# Supplementary Note: Stepwise Changes to a Nanobody Against Heme-binding protein soul4

The target is Heme-binding protein soul4 from Chondrichthyes; the binder is a nanobody, and both chains are numbered sequentially from their first residue.

Target sequence: MALITLEDLAELEEEDAVSAAPSNPEPMDEDEEQHNQLFAHWQSVANTHQVDLPREMMGPIQQLIRHNQVQEHVPYLPGTRFEKCNETAYEERLYPAGKWAYISRSEKLYEQSISMGFMKLMRYICSENSAGHHLGMTIPIINEIRIVTEGNCLTPEVVTAYYLPAVFQDQPPQPMDPDIEIVERQPMSVVTRVFFGTVNEEIILQEIQALTDLLGTTDAYSRDTYIIATYENPSVTQRRNEIWFIHTSQ

Starting nanobody, the first running best: QVQLQESGGGLVQAGGSLRLSCAASGRTYDVSAMGWFRQAPGKEREFVTAIRWSDGDTNYADSVKGRFTISRDNAKNTAYLQMNSLKPEDTAVYYCAGTNKVRFGSEEDYRYWGQGTQVTVSS

The structures here are computed models, and each verdict of better or worse comes from predicted interface scores, not from measured affinities.

## 1. Leucine in place of Val31

Leucine in place of Val31, in the binder's CDR1: a worse binder, by prediction. The running best is kept. Val31 makes only slight contact with the target's Gln186, and the model does not place Leu31 with confidence. Leucine is slightly larger and equally greasy, so chemistry this similar does not explain the loss.

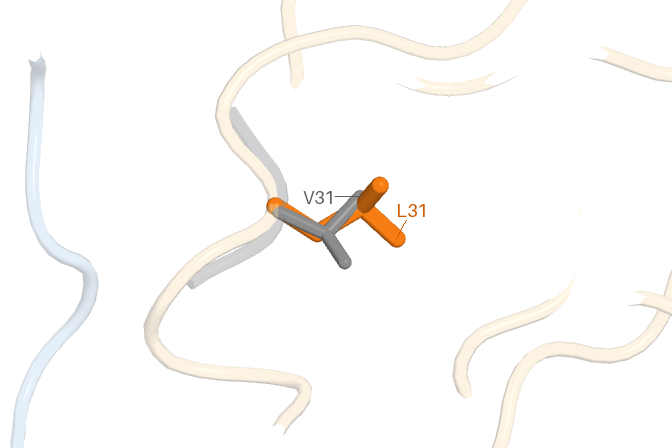
Leucine (orange) in place of Val31 (gray) in the binder, with no target residue (blue) close enough to be drawn. Dashes in these pictures mark polar contacts in a single prediction; the text follows the consensus of the predictions, so the two can differ.

## 2. Glycine in place of Tyr29, isoleucine in place of Val31

Consider glycine in place of Tyr29 together with isoleucine in place of Val31, both in CDR1. The pair is predicted to hurt binding to the target badly, and the running best stands. Tyr29 hydrogen-bonds to the target's Glu144, lies against its Arg185, Met188 and Ile246, and pairs backbone to backbone with its Gln186. Neither new residue is placed confidently. Glycine has no side chain to fill that space, which probably accounts for much of the loss, though the change at Val31 is not tested separately here.

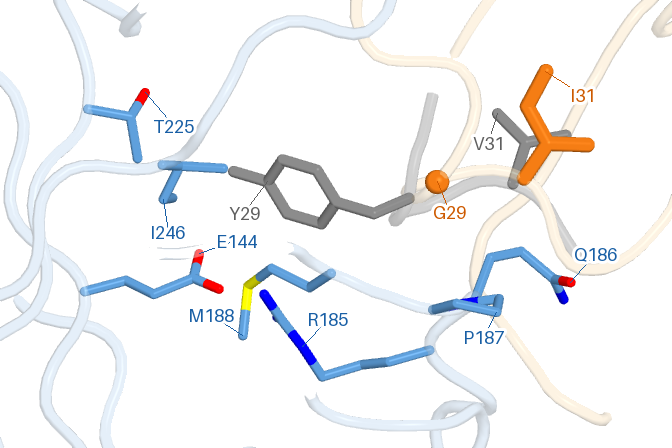
Glycine in place of Tyr29 and isoleucine in place of Val31, with target residues Glu144, Arg185, Gln186, Pro187, Met188, Thr225 and Ile246.

## 3. Tyrosine in place of Val102

Swapped into the running best, the change of Val102 to tyrosine, in CDR3, is predicted to impair binding to the target severely. It is not carried forward. Val102 sits against the target's Lys99 and Ile182, a contact that suits a small, greasy side chain. The model finds no reliable position for Tyr102 in the binder. The likely reason is size: tyrosine is much bulkier than valine.

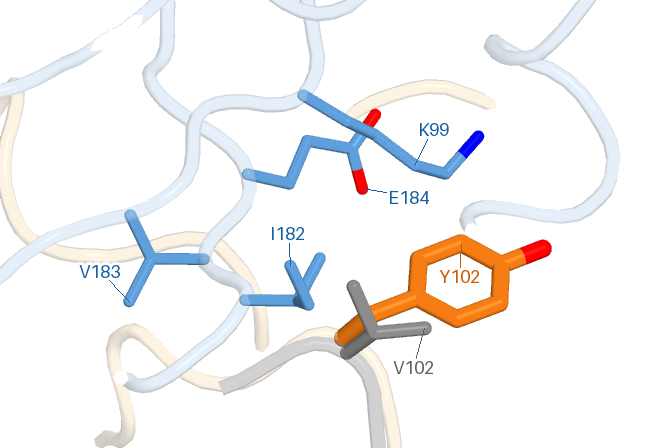
Tyrosine in place of Val102, with target residues Lys99, Ile182, Val183 and Glu184.

## 4. Lysine in place of Arg27, glutamate in place of Asn100

Judged against the running best, lysine in place of Arg27 (CDR1) plus glutamate in place of Asn100 (CDR3) confers greatly diminished binding in the prediction, so the running best is unchanged. Arg27 forms a salt bridge with the target's Glu144, although the target's Arg146 is also near. Asn100 rests on the target's Val183 and shares a backbone hydrogen bond with its Glu184. Both replacements lack a trustworthy placement. Lysine keeps the positive charge, whereas glutamate brings a negative charge toward an acidic stretch of the target, a plausible source of harm that this double mutant cannot isolate.

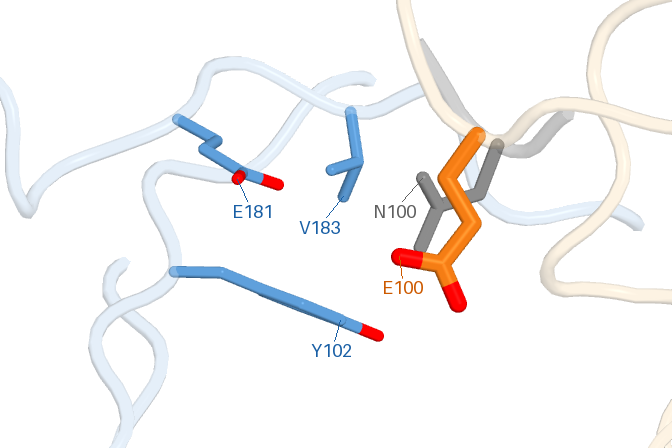
Glutamate in place of Asn100, laid onto the earlier design's pose, with target residues Tyr102, Glu181 and Val183.

## 5. Methionine in place of Arg52

From what the model says, methionine in place of Arg52, in CDR2, likely diminishes binding. The running best does not move. Arg52 has only a marginal contact with the target's Glu184, and Met52 has no dependable pose. Methionine is uncharged, so the mutant probably suffers from losing a positive charge near that glutamate.

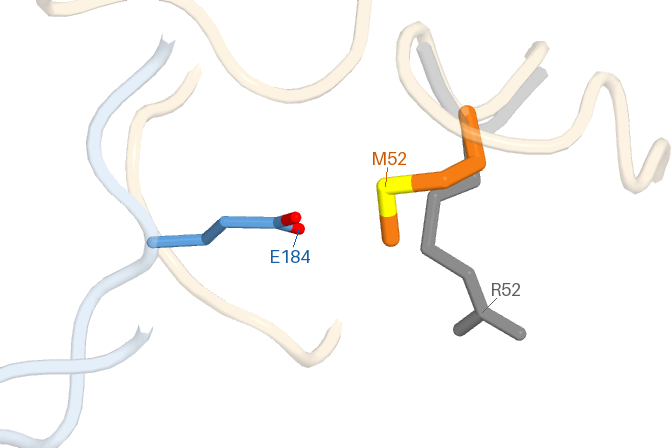
Methionine in place of Arg52, with target residue Glu184.

## 6. Alanine in place of Ser54, tyrosine in place of Phe104

Predicted effect on affinity, alanine in place of Ser54 (CDR2) with tyrosine in place of Phe104 (CDR3): beneficial. This mutant becomes the running best. Ser54 gives up its hydrogen bond to the target's Glu184, and Ala54 only grazes Glu184 and Gln186. Residue 104 has no steady target contact before or after. Elsewhere, the binder's Arg52 now forms a salt bridge with Glu184, while its Asp30 comes close to the target's Glu144, a pairing of like charges. The new salt bridge may outweigh the lost hydrogen bond, but the two changes cannot be credited separately.

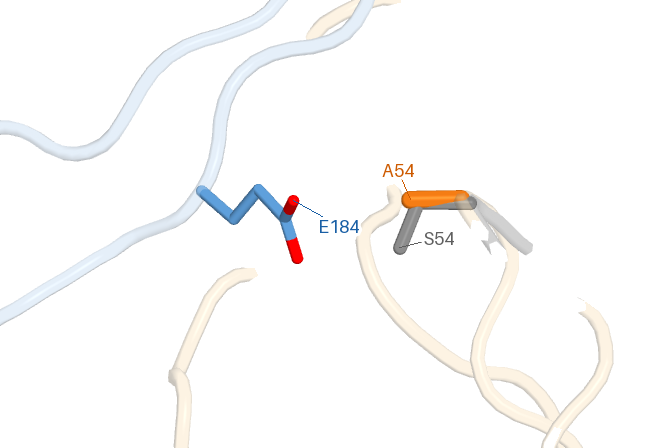
Alanine in place of Ser54, with target residue Glu184.

## 7. Glutamate in place of Lys101

Glutamate in place of Lys101, in CDR3: a far worse binder, as modelled. The running best holds. Lys101 lightly touches the target's Glu181, Ile182 and Val183, and Glu101 cannot be placed with confidence. The change reverses the charge beside Glu181, so repulsion between two acids is the probable cause.

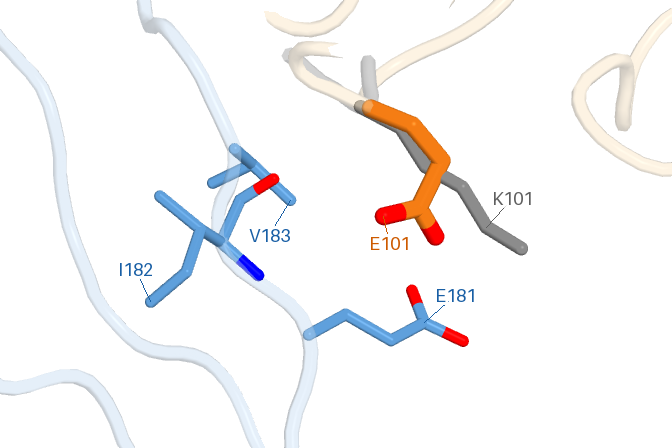
Glutamate in place of Lys101, laid onto the earlier design's pose, with target residues Glu181, Ile182 and Val183.

## 8. Lysine in place of Thr28, phenylalanine in place of Tyr29

Next come lysine in place of Thr28 and phenylalanine in place of Tyr29, neighbors in CDR1. Together they are predicted to hurt binding to the target severely, and neither is kept. Thr28 brushes the target's Gln186 and Gln250. In the running best, Tyr29 lies on Met188 and Ile246 and keeps its backbone pairing with Gln186. The model is unsure where either new side chain goes. Phenylalanine retains the aromatic ring but lacks tyrosine's hydroxyl, which may matter; the lysine could equally be responsible.

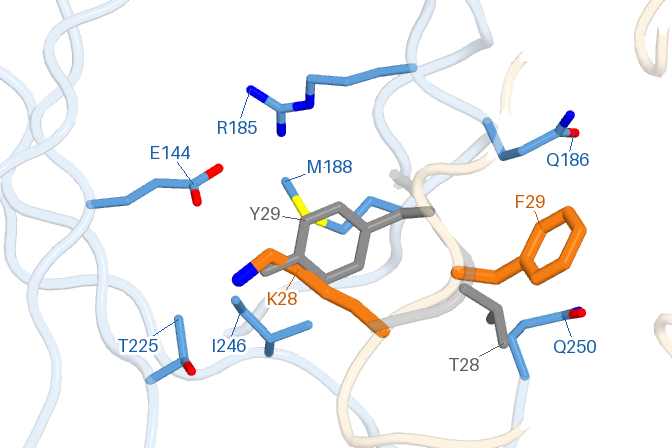
Phenylalanine in place of Tyr29 and lysine in place of Thr28, laid onto the earlier design's pose, with target residues Glu144, Arg185, Gln186, Met188, Thr225, Ile246 and Gln250.

## 9. Phenylalanine in place of Tyr29, asparagine in place of Asp30, methionine in place of Arg52

Swapped into the running best, the joint change of Tyr29 to phenylalanine, Asp30 to asparagine and Arg52 to methionine is predicted to impair binding strongly. The running best remains. Besides Tyr29's contacts, the binder loses confident placement of Asp30, which hydrogen-bonds to the target's Tyr102 while sitting near Glu144, and of Arg52, which is bridged to Glu184 despite the nearby Lys99. Losing the charge at Arg52 probably contributes, but the shares of the three changes are unknown.

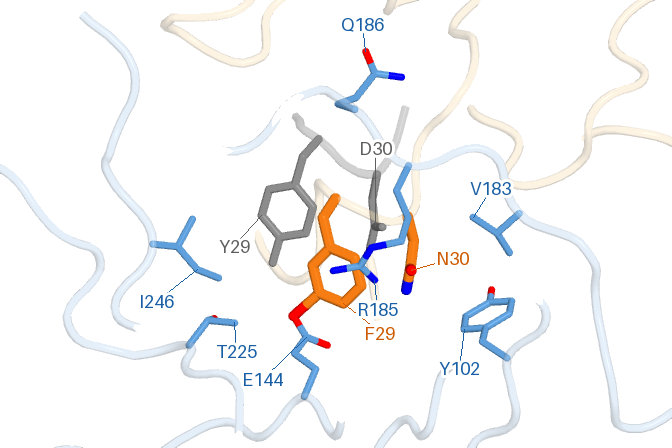
Phenylalanine in place of Tyr29 and asparagine in place of Asp30, with target residues Tyr102, Glu144, Val183, Arg185, Gln186, Thr225 and Ile246.

## 10. Leucine in place of Trp53, isoleucine in place of Lys101, tyrosine in place of Arg111

Judged against the running best, leucine in place of Trp53 (CDR2), isoleucine in place of Lys101 and tyrosine in place of Arg111 (both CDR3) confer much diminished binding in the model. None is retained. Trp53 covers the target's Gln186, Lys101 skims Glu181, Ile182 and Val183, and Arg111 makes a salt bridge with Glu181. No replacement settles into a confident pose. Two positive charges disappear near Glu181, a likely part of the loss, though the leucine may contribute too.

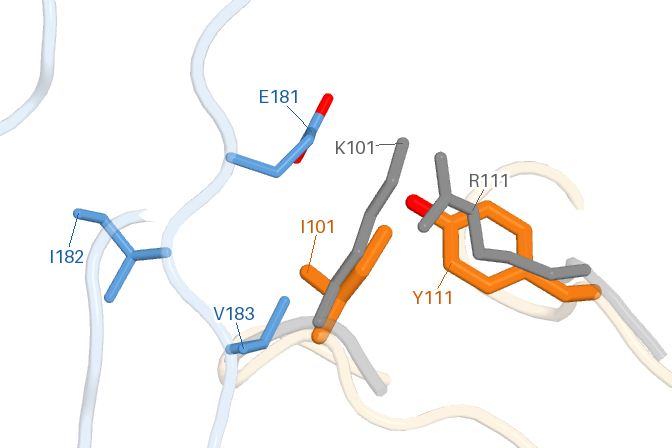
Isoleucine in place of Lys101 and tyrosine in place of Arg111, with target residues Glu181, Ile182 and Val183.

## 11. Glutamate in place of Asp30, phenylalanine in place of Trp53, arginine in place of Asn100

From what the model says, glutamate in place of Asp30, phenylalanine in place of Trp53 and arginine in place of Asn100 likely enhance binding as a set. All three enter the running best. Arg100 keeps the contact with the target's Val183 and the backbone bond with Glu184, and adds a salt bridge with Glu181 and contact with Tyr102. There are costs: Glu30 lacks Asp30's hydrogen bond to Tyr102 and stays near Glu144, Phe53 scarcely meets Gln186, and the binder's Arg27 loses its salt bridge with Glu144. The contacts do not settle which change helps.

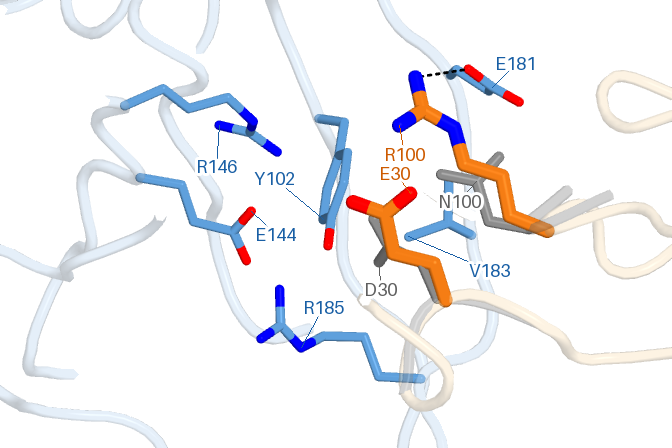
Arginine in place of Asn100 and glutamate in place of Asp30, with target residues Tyr102, Glu144, Arg146, Glu181, Val183 and Arg185.

## 12. Glutamate in place of Ser32, proline in place of Ala54

Predicted effect on affinity, glutamate in place of Ser32 (CDR1) with proline in place of Ala54 (CDR2): strongly detrimental. The running best is untouched. Ser32 lies against the target's Glu184, and Ala54 makes faint contact with Glu184 and Gln186. Neither new residue is confidently positioned. Glutamate at 32 would put an acid against an acid, a likely fault, but proline's part remains open.

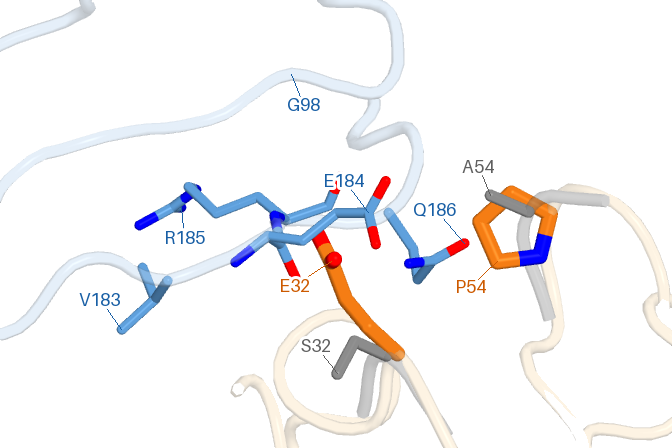
Glutamate in place of Ser32 and proline in place of Ala54, laid onto the earlier design's pose, with target residues Gly98, Val183, Glu184, Arg185 and Gln186.

## 13. Aspartate in place of Arg27, asparagine in place of Arg100, aspartate in place of Val102

Aspartate in place of Arg27, asparagine in place of Arg100 and aspartate in place of Val102: a far worse binder, by prediction. The running best persists. Arg27 now touches the target's Thr225 and sits near Arg146, Arg100 holds its salt bridge with Glu181, and Val102 rests on Lys99. All three replacements lack a reliable pose. On charge alone, aspartate might suit Arg146 or Lys99, so the contacts do not explain the size of this loss.

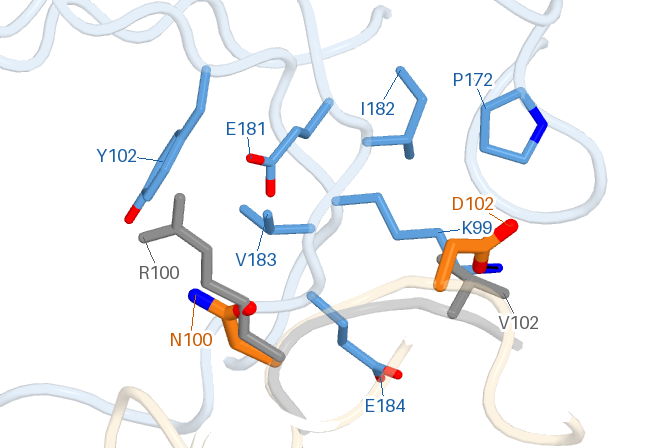
Asparagine in place of Arg100 and aspartate in place of Val102, with target residues Lys99, Tyr102, Pro172, Glu181, Ile182, Val183 and Glu184.

## 14. Asparagine in place of Arg100

Consider asparagine in place of Arg100 on its own. It is predicted to help binding to the target, and it becomes the running best. The salt bridge with the target's Glu181 goes, while contact with Val183 and the backbone bond with Glu184 remain. The binder's Glu30 gains a salt bridge with Arg185 and a hydrogen bond to Tyr102. These gains probably outweigh the lost bridge. Because this change helps alone, the previous mutant's loss more likely comes from its aspartates.

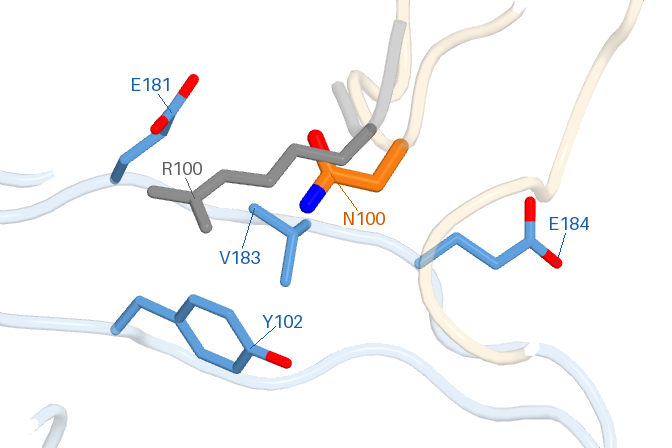
Asparagine in place of Arg100, with target residues Tyr102, Glu181, Val183 and Glu184.

## The final design

The last running best is the overall best, predicted to be far better than the start. It carries Glu30, Phe53, Ala54 and Tyr104, with the original Asn100 restored.

Final nanobody: QVQLQESGGGLVQAGGSLRLSCAASGRTYEVSAMGWFRQAPGKEREFVTAIRFADGDTNYADSVKGRFTISRDNAKNTAYLQMNSLKPEDTAVYYCAGTNKVRYGSEEDYRYWGQGTQVTVSS

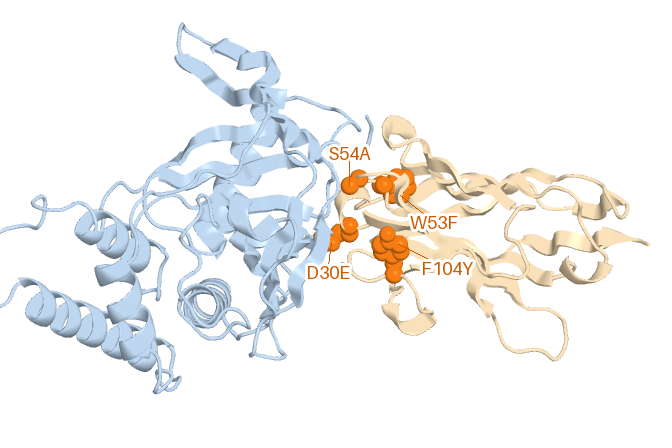
The whole final complex, target in pale blue and binder in pale orange, with the side chains that differ from the start as orange spheres.

## What this target wants from a binder

The predictions favor a binder that answers the target's acids, Glu181 and Glu184, with positive charge. Arg52 pairs with Glu184, and losing it alone is unfavorable; Arg111 pairs with Glu181, though its replacement is tested only in company. Lys101 should not become an acid. Acids at 32 and 100 also look unwise, with doubt because each arrives alongside another change.

Tyr29 anchors CDR1 through polar, greasy and backbone contacts; both glycine and phenylalanine appear in poor mutants, never alone. Glu30 suits the final arrangement, reaching Arg185 and Tyr102 despite nearby Glu144. Val31 is best left alone, since even leucine is unfavorable.

In CDR3, position 102 favors small, greasy valine over bulky tyrosine, and probably over aspartate. Position 100 favors asparagine over arginine once Glu30 is present: an extra salt bridge is not always a gain if it comes at the expense of others. Phe53, Ala54 and Tyr104 belong to the favored design, but their separate effects are unresolved.